The target is a glyoxalase from Pseudomonadota.

Target sequence: MSQIQPVPEGYTGAIPYLTIKNAADAIEFYQKAFGAELVLRMDMPSGAVMHAEMRVGSALFMLSEQSDDWGTKSPQMLNGTPVSIMIYVPDVDALVEQAVTAGATLSMPVADQFYGDRMGCLQDPFGHNWMFSTHVEDVSEQEMSRRAEELFGQ

Starting minibinder sequence: RLFDDDDDDEFRVHLYFDNGLPADATELERYVASRFGAEAVDLEFDNDDVDEGSTASALVVTDDGDEYVGSAEIYRDDDGRYYADFFLRRAPR

Predicted structure:
């Protein structure tokens, strides 16, 4: 006897849903820049992307074209976004280099952070913000507190 | 829901099969129905061995009883991943 899965396999946790101006171009950009894989794409008859799902490694995110009818607004319409999307990747140096070559803007250079991640930050051409990290060191909470005090306590 | 109720227009859907094509038609139809958020999907393929190049007539029934009809074709991308390309139009009531 088959059953509906209330939480579909692979759709656990919080999933970012991006509103984008020129979402079809963004799909191609994410494929080139991040090596993202398309999972699902549904186009409106007009050709605009009604809904798409993409994955960077195991990290799923969704997107659609901005729409006056649905009241959704892109970062370009809002002149910014308060959200950054964080994805762990095996090699942040390679990914950030590839993304910048594809047209992303580097907003924070790739560097080791005190909490054990090597991280870089990008803005994509559509105005969304991304943080990519490679975990490079397991830092205890005690050592993390010590490092934080050294960096910010002085 | 992936579908809206614009009665006269054709919708295009690309759907990837992350774990390869399901082994039988019932499993394939259930997977597609789950991904579309549809109550039922019926796919009638041209041949018994569904693979790249296979085509089907498609019927999609939504939870509120609307029907969409059209076609599906199976493709493989450059990385060897299977996907289906659907063209669907709302059926007259």

All structures and outcomes here are computed predictions, and none has been tested in the lab.

## Design 1: D18R

The starting binder serves as the first template. Its D18 sits in a loop, where it forms a salt bridge with the target's R55. D18R is predicted to impair binding severely.

The new arginine lies against the target's R55, putting like charges side by side. Trading attraction for repulsion probably explains the drop, and the template keeps D18.

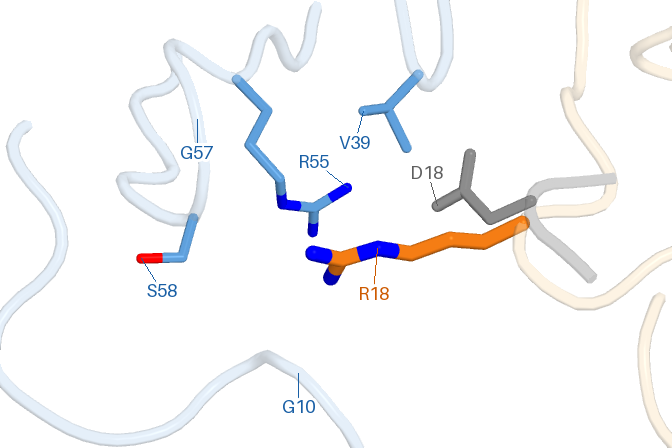
D18R near the target's V39 and R55, with the old side chain in gray, the new one in orange and target residues in blue. Each close-up shows one of several predicted models, with close polar atoms joined by dashes; only those that persist from model to model count as bonds in the text.

## Design 2: R1M + R35K

The binder's R1 has no steady contact with the target. R35, on the first helix, rests against the target's Y11, hydrogen bonds to it and forms a salt bridge with the target's E53. With R1M + R35K, predicted affinity is higher.

M1 also stays clear of the target, while K35 keeps the interactions with the tyrosine but loses the salt bridge. These contacts do not explain the gain, and neither mutation can be credited alone. This design becomes the template.

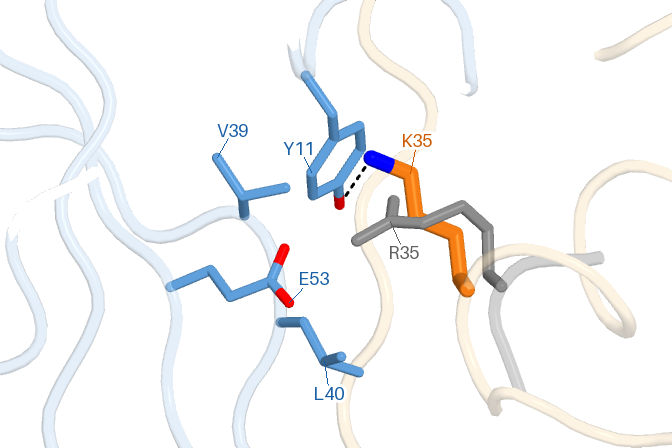
R35K with the target's Y11, V39, L40 and E53.

## Design 3: H14I

H14 belongs to the binder's first strand, which pairs with a target strand, and its backbone hydrogen bonds to that of the target's R41. H14I is computed to be favorable.

I14 keeps the backbone bond and adds side-chain contact with that arginine. Isoleucine branches close to the backbone, which suits a strand, and it can lie along the nonpolar part of an arginine side chain. Either property may help, and I14 joins the template.

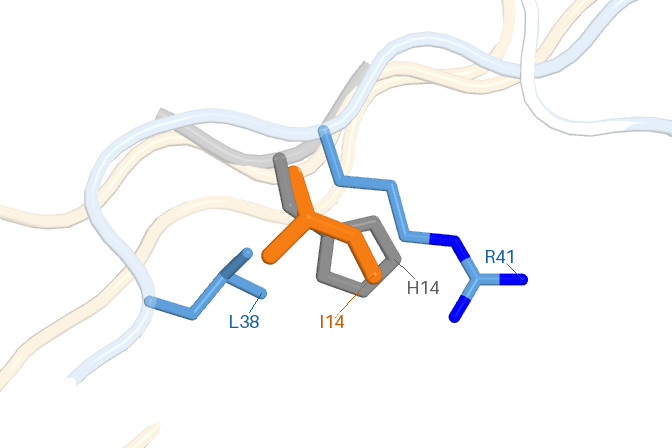
H14I beside the target's L38 and R41.

## Design 4: F11M + R81M

F11, on the first strand, lies against the target's M44 and P45. R81, on the sixth strand, forms a salt bridge with the target's E37, rests against it and hydrogen bonds to the backbone of neighboring L38. The modelled interface deteriorates sharply with F11M + R81M.

M11 contacts the target's M42 instead, and M81 finds no steady partner. Methionine offers neither a flat ring to cover proline nor a charge to meet glutamate, so either loss could be responsible. Both mutations are dropped.

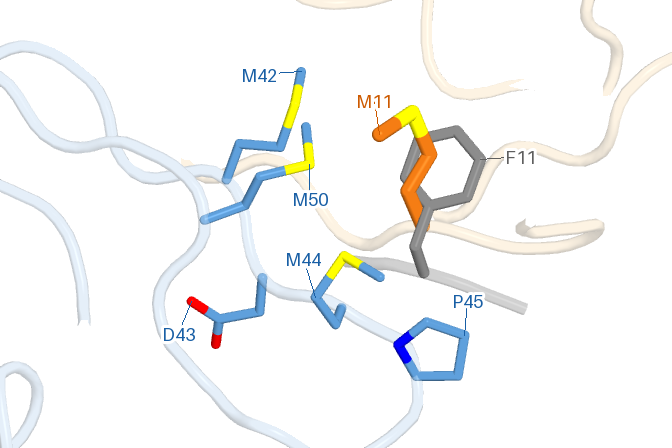
F11M and the target's M42, M44, P45 and M50.

## Design 5: L15I + D18Y

On the first strand, L15 nestles against the target's L40, while D18 pairs with the target's R55. L15I + D18Y ranks far lower than the template.

The binder can no longer be placed with confidence, so there are no reliable new contacts to describe. Tyrosine lacks the charge for the salt bridge, and isoleucine may fit differently from leucine, but their effects cannot be separated. The template stands.

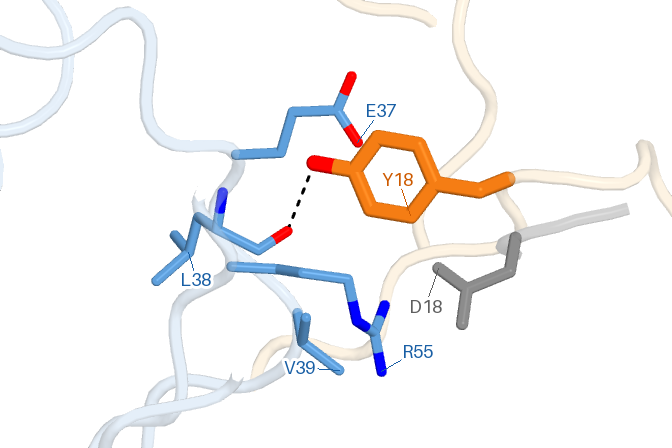
D18Y near the target's E37, L38, V39 and R55.

## Design 6: F11K + I14Q

F11 covers the target's M44 and P45, and I14 meets the target's R41 through both backbone and side chain. Predicted affinity is much lower with F11K + I14Q.

K11 shifts to the target's M42, and Q14 retains only the backbone bond. The binder's L2 picks up a contact with the target's L40. That apparently cannot offset the packing lost at the two mutated positions, and neither mutation is kept.

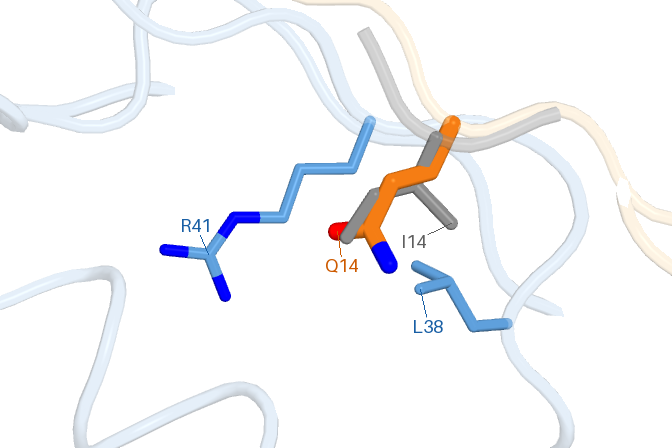
I14Q beside the target's L38 and R41.

## Design 7: F11L + I14L

Here two leucines replace F11, which lies on the target's M44 and P45, and I14, which lies along the target's R41. F11L + I14L is predicted to impair binding.

L14 preserves the contacts of isoleucine, but L11 only grazes the target's M42, D43 and M50. This points toward the missing ring at position 11, although a cost from the differently branched L14 cannot be excluded. F11 and I14 stay.

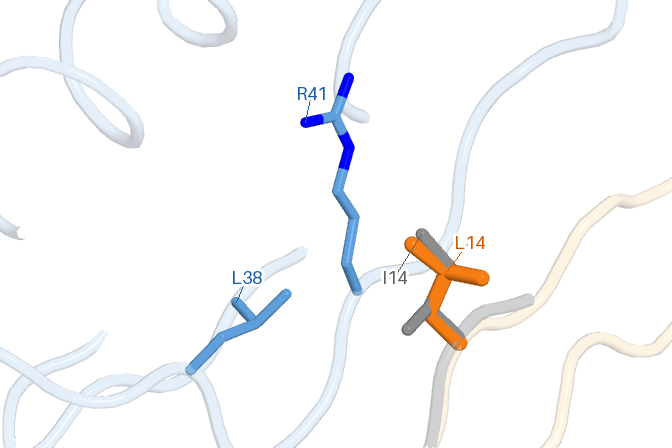
I14L with the target's L38 and R41.

## Design 8: D9V + R81Y

D9, in the loop before the first strand, touches the target's P45, and R81 engages the target's E37 and L38. D9V + R81Y is computed to be highly unfavorable.

V9 still reaches the proline, whereas Y81 merely brushes the glutamate, with no salt bridge or bond to the target's backbone. As in design 4, a large drop accompanies the loss of R81, which suggests that it matters, though both designs carry a second mutation. The template is unchanged.

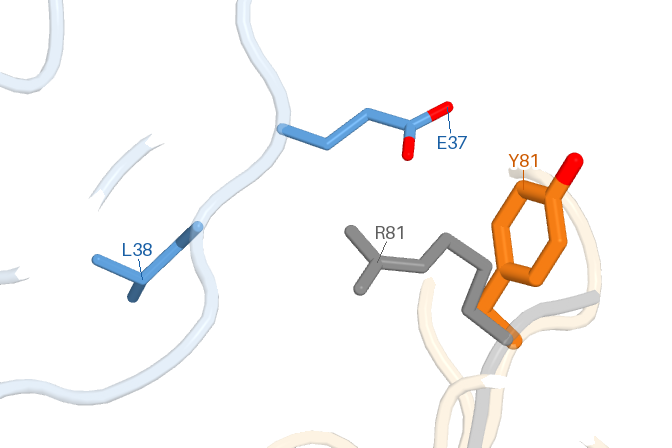
R81Y next to the target's E37 and L38.

## Design 9: I14F + Y16V

I14 lies along the target's R41. Y16, further along the same strand, rests on the target's L38 and V39 and forms a backbone hydrogen bond with the latter. I14F + Y16V ranks lower.

Both backbone bonds survive, but F14 now leans on the target's L38 rather than R41, and the smaller V16 reaches only V39. The binder's R81 also loses its hydrogen bond to the target's L38. The new ring seems a poor substitute for the tyrosine's coverage, and the pair is set aside.

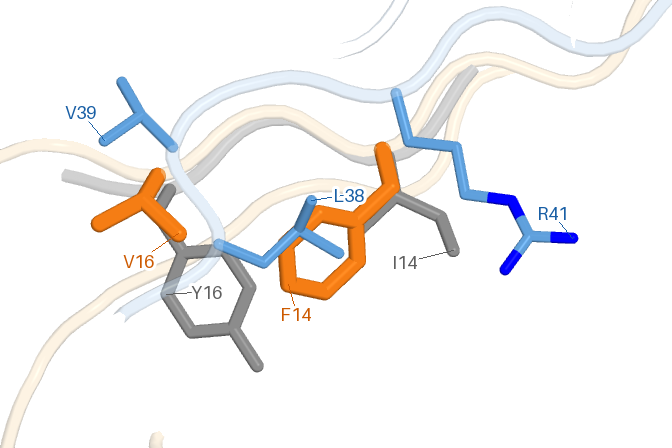
I14F + Y16V with the target's L38, V39 and R41.

## Design 10: D4Y + L15H

D4 is a loop residue with no steady target contact, and L15 sits against the target's L40. With D4Y + L15H, the modelled interface deteriorates badly.

Y4 gains contacts with the target's P45 and M50, and H15 still touches its L40. A polar histidine may be a poor partner for leucine, though the tyrosine could also be disturbing the binder's loop. Extra contacts alone do not ensure a better prediction, and neither mutation is retained.

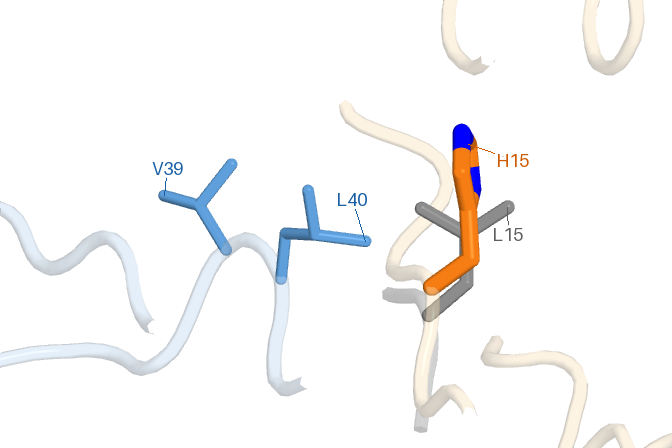
L15H beside the target's V39 and L40.

## Design 11: D9E + R12D

D9 touches the target's P45, and R12, on the first strand, forms a backbone hydrogen bond with the target's D43. D9E + R12D is predicted to impair binding greatly.

E9 keeps the proline contact and D12 keeps the backbone bond, but D12 brings a negative charge close to the target's aspartate. Repulsion is a likely contributor, even though the original arginine made no steady salt bridge there. The template carries on as before.

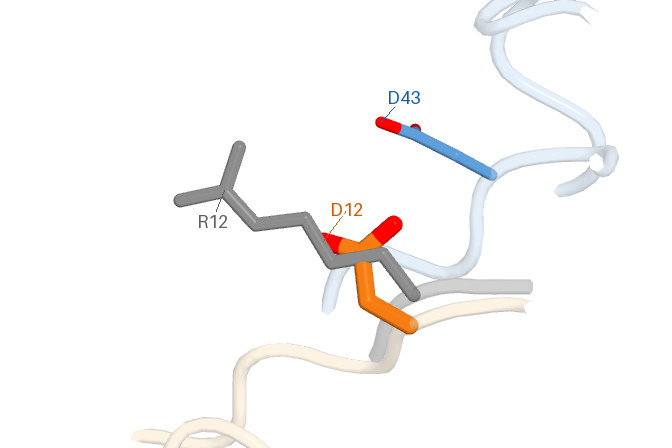
R12D opposite the target's D43.

## Design 12: R12W + I14F

R12 and I14 bond through their backbones to the target's D43 and R41, and I14 adds side-chain contact with the latter. R12W + I14F ranks much lower.

Both backbone bonds remain, W12 reaches the target's P45, and F14 lies against its R41. The contacts offer no clear explanation. Two bulky neighbors on one face of the strand might crowd each other, or the positive charge near the target's D43 might be missed. Both mutations are discarded.

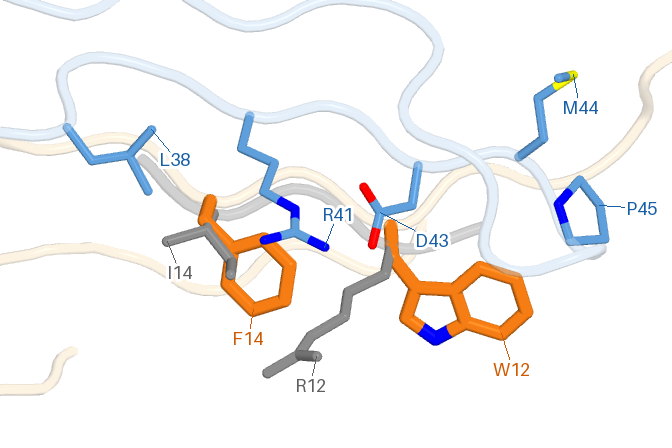
R12W + I14F with the target's L38, R41, D43 and P45.

## Design 13: Y16W

Y16 rests on the target's L38 and V39 and bonds to the backbone of that valine. On its own, Y16W gives lower predicted affinity.

W16 keeps all of these contacts and extends to the target's L40, so no lost contact accounts for the result. The larger ring system may simply fit less comfortably. Tyrosine stays in the template.

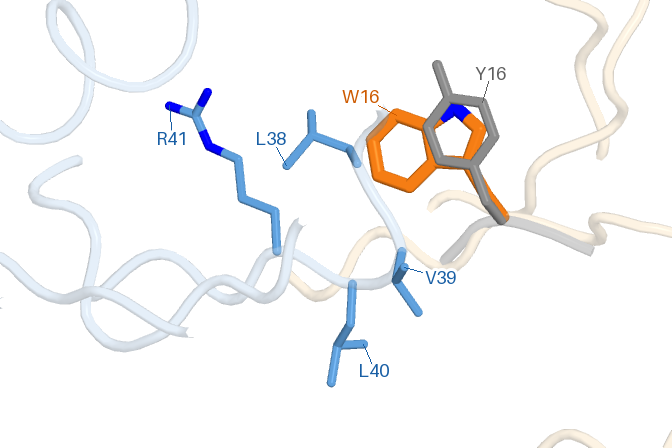
Y16W and the target's L38, V39, L40 and R41.

## Design 14: F36L + L59R

Neither F36, on the binder's first helix, nor L59, on its third strand, has a steady contact with the target. F36L + L59R is predicted to improve binding.

L36 now settles against the target's M42, while R59 remains out of contact. The smaller, more flexible leucine may fit beside methionine better than the ring did, though R59 could contribute indirectly. Both mutations enter the template.

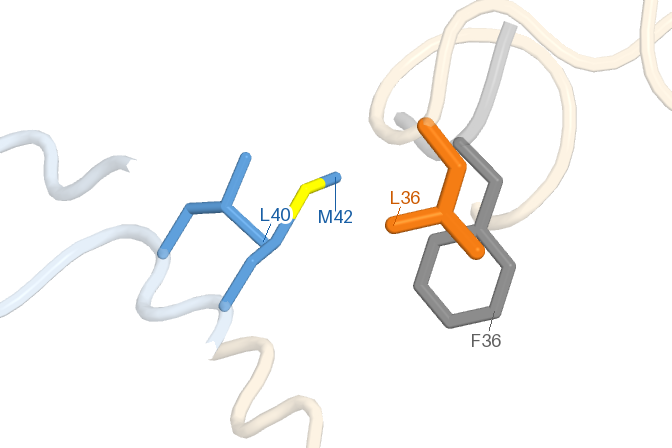
F36L near the target's L40 and M42.

## Design 15: R12F + I14K

R12 pairs with the backbone of the target's D43, and I14 both bonds to and lies along the target's R41. R12F + I14K is computed to be unfavorable.

The backbone bonds hold and F12 reaches the target's P45, but K14 loses the side-chain contact with the arginine. The binder's D9 and F11 leave the proline as its E10 moves in, and its R30 meets the target's S2. The new contacts seem not to repay the lost ones, so the template is retained.

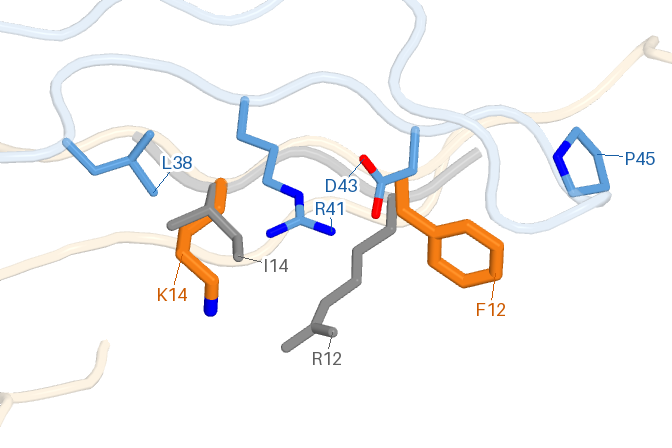
R12F + I14K with the target's L38, R41, D43 and P45.

## Design 16: D18A + L36F

D18 supplies the salt bridge to the target's R55, and L36 sits against the target's M42. The modelled interface deteriorates with D18A + L36F.

A18 has no steady contact, and the restored F36 only skims the target's L40. The binder's R81 also loses its bond to the target's L38 backbone. The result is consistent with both D18 and L36 being useful, without showing which matters more, and both are kept.

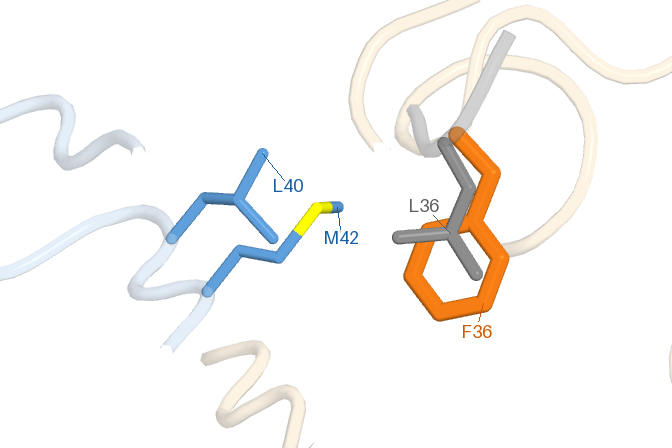
L36F near the target's L40 and M42.

## Design 17: A91L

A91 lies in a loop near the binder's C terminus and has no steady target contact. A91L leaves predicted affinity essentially unchanged.

L91 does not engage the target either, so its extra nonpolar surface presumably has nothing to work on. The template keeps alanine.

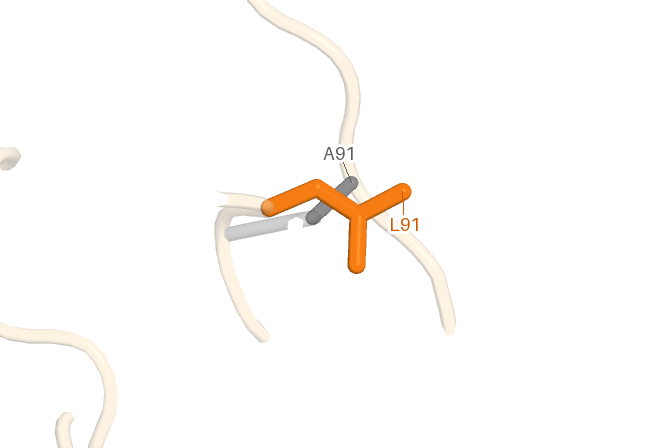
A91L, with no target residue close enough to be drawn.

## What the predictions favor

The best binder is design 14, which carries R1M + H14I + R35K + F36L + L59R. It ranks far higher than the starting design, and its interface is predicted with confidence.

Final sequence: MLFDDDDDDEFRVILYFDNGLPADATELERYVASKLGAEAVDLEFDNDDVDEGSTASARVVTDDGDEYVGSAEIYRDDDGRYYADFFLRRAPR

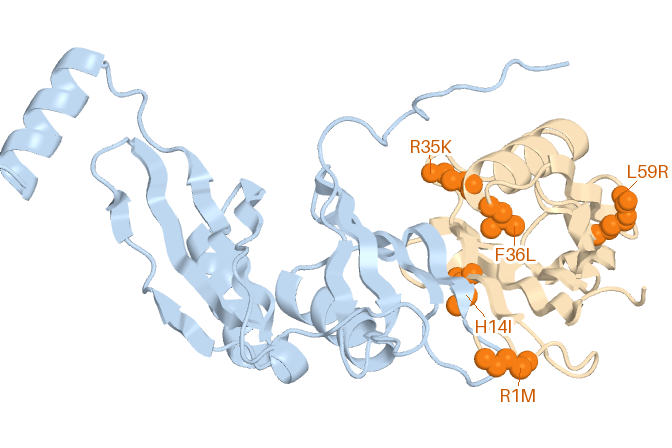
The final complex, with the target in pale blue, the binder in pale orange and side chains that differ from the start as orange spheres.

The predictions favor a binder strand that pairs with the target's, with positions 12, 14 and 16 bonding to the backbones of the target's D43, R41 and V39. Along it, nonpolar and aromatic side chains match the target's surface: F11 on its P45, V13 on its M42, I14 along its R41, L15 on its L40, and Y16 over its L38 and V39. From the helix, L36 adds contact with the target's M42, and K35 hydrogen bonds to the target's Y11, although it also sits near the like-charged R55.

Around this core, the modelled interface prefers complementary charges: D18 facing the target's R55, R81 beside its E37 and bonded to its L38 backbone, and arginine at position 12 near its D43. The evidence is most direct for positions 14, 16 and 18, which were each mutated alone. Other preferences rest on paired mutations or on contacts only.

The predictions argue against placing like charges at positions 12 and 18, removing the ring at 11 or the arginine at 81, and putting polar residues at 14 or 15. They also discourage added bulk at 12, 14 and 16, where larger rings rank lower even when they touch more of the target.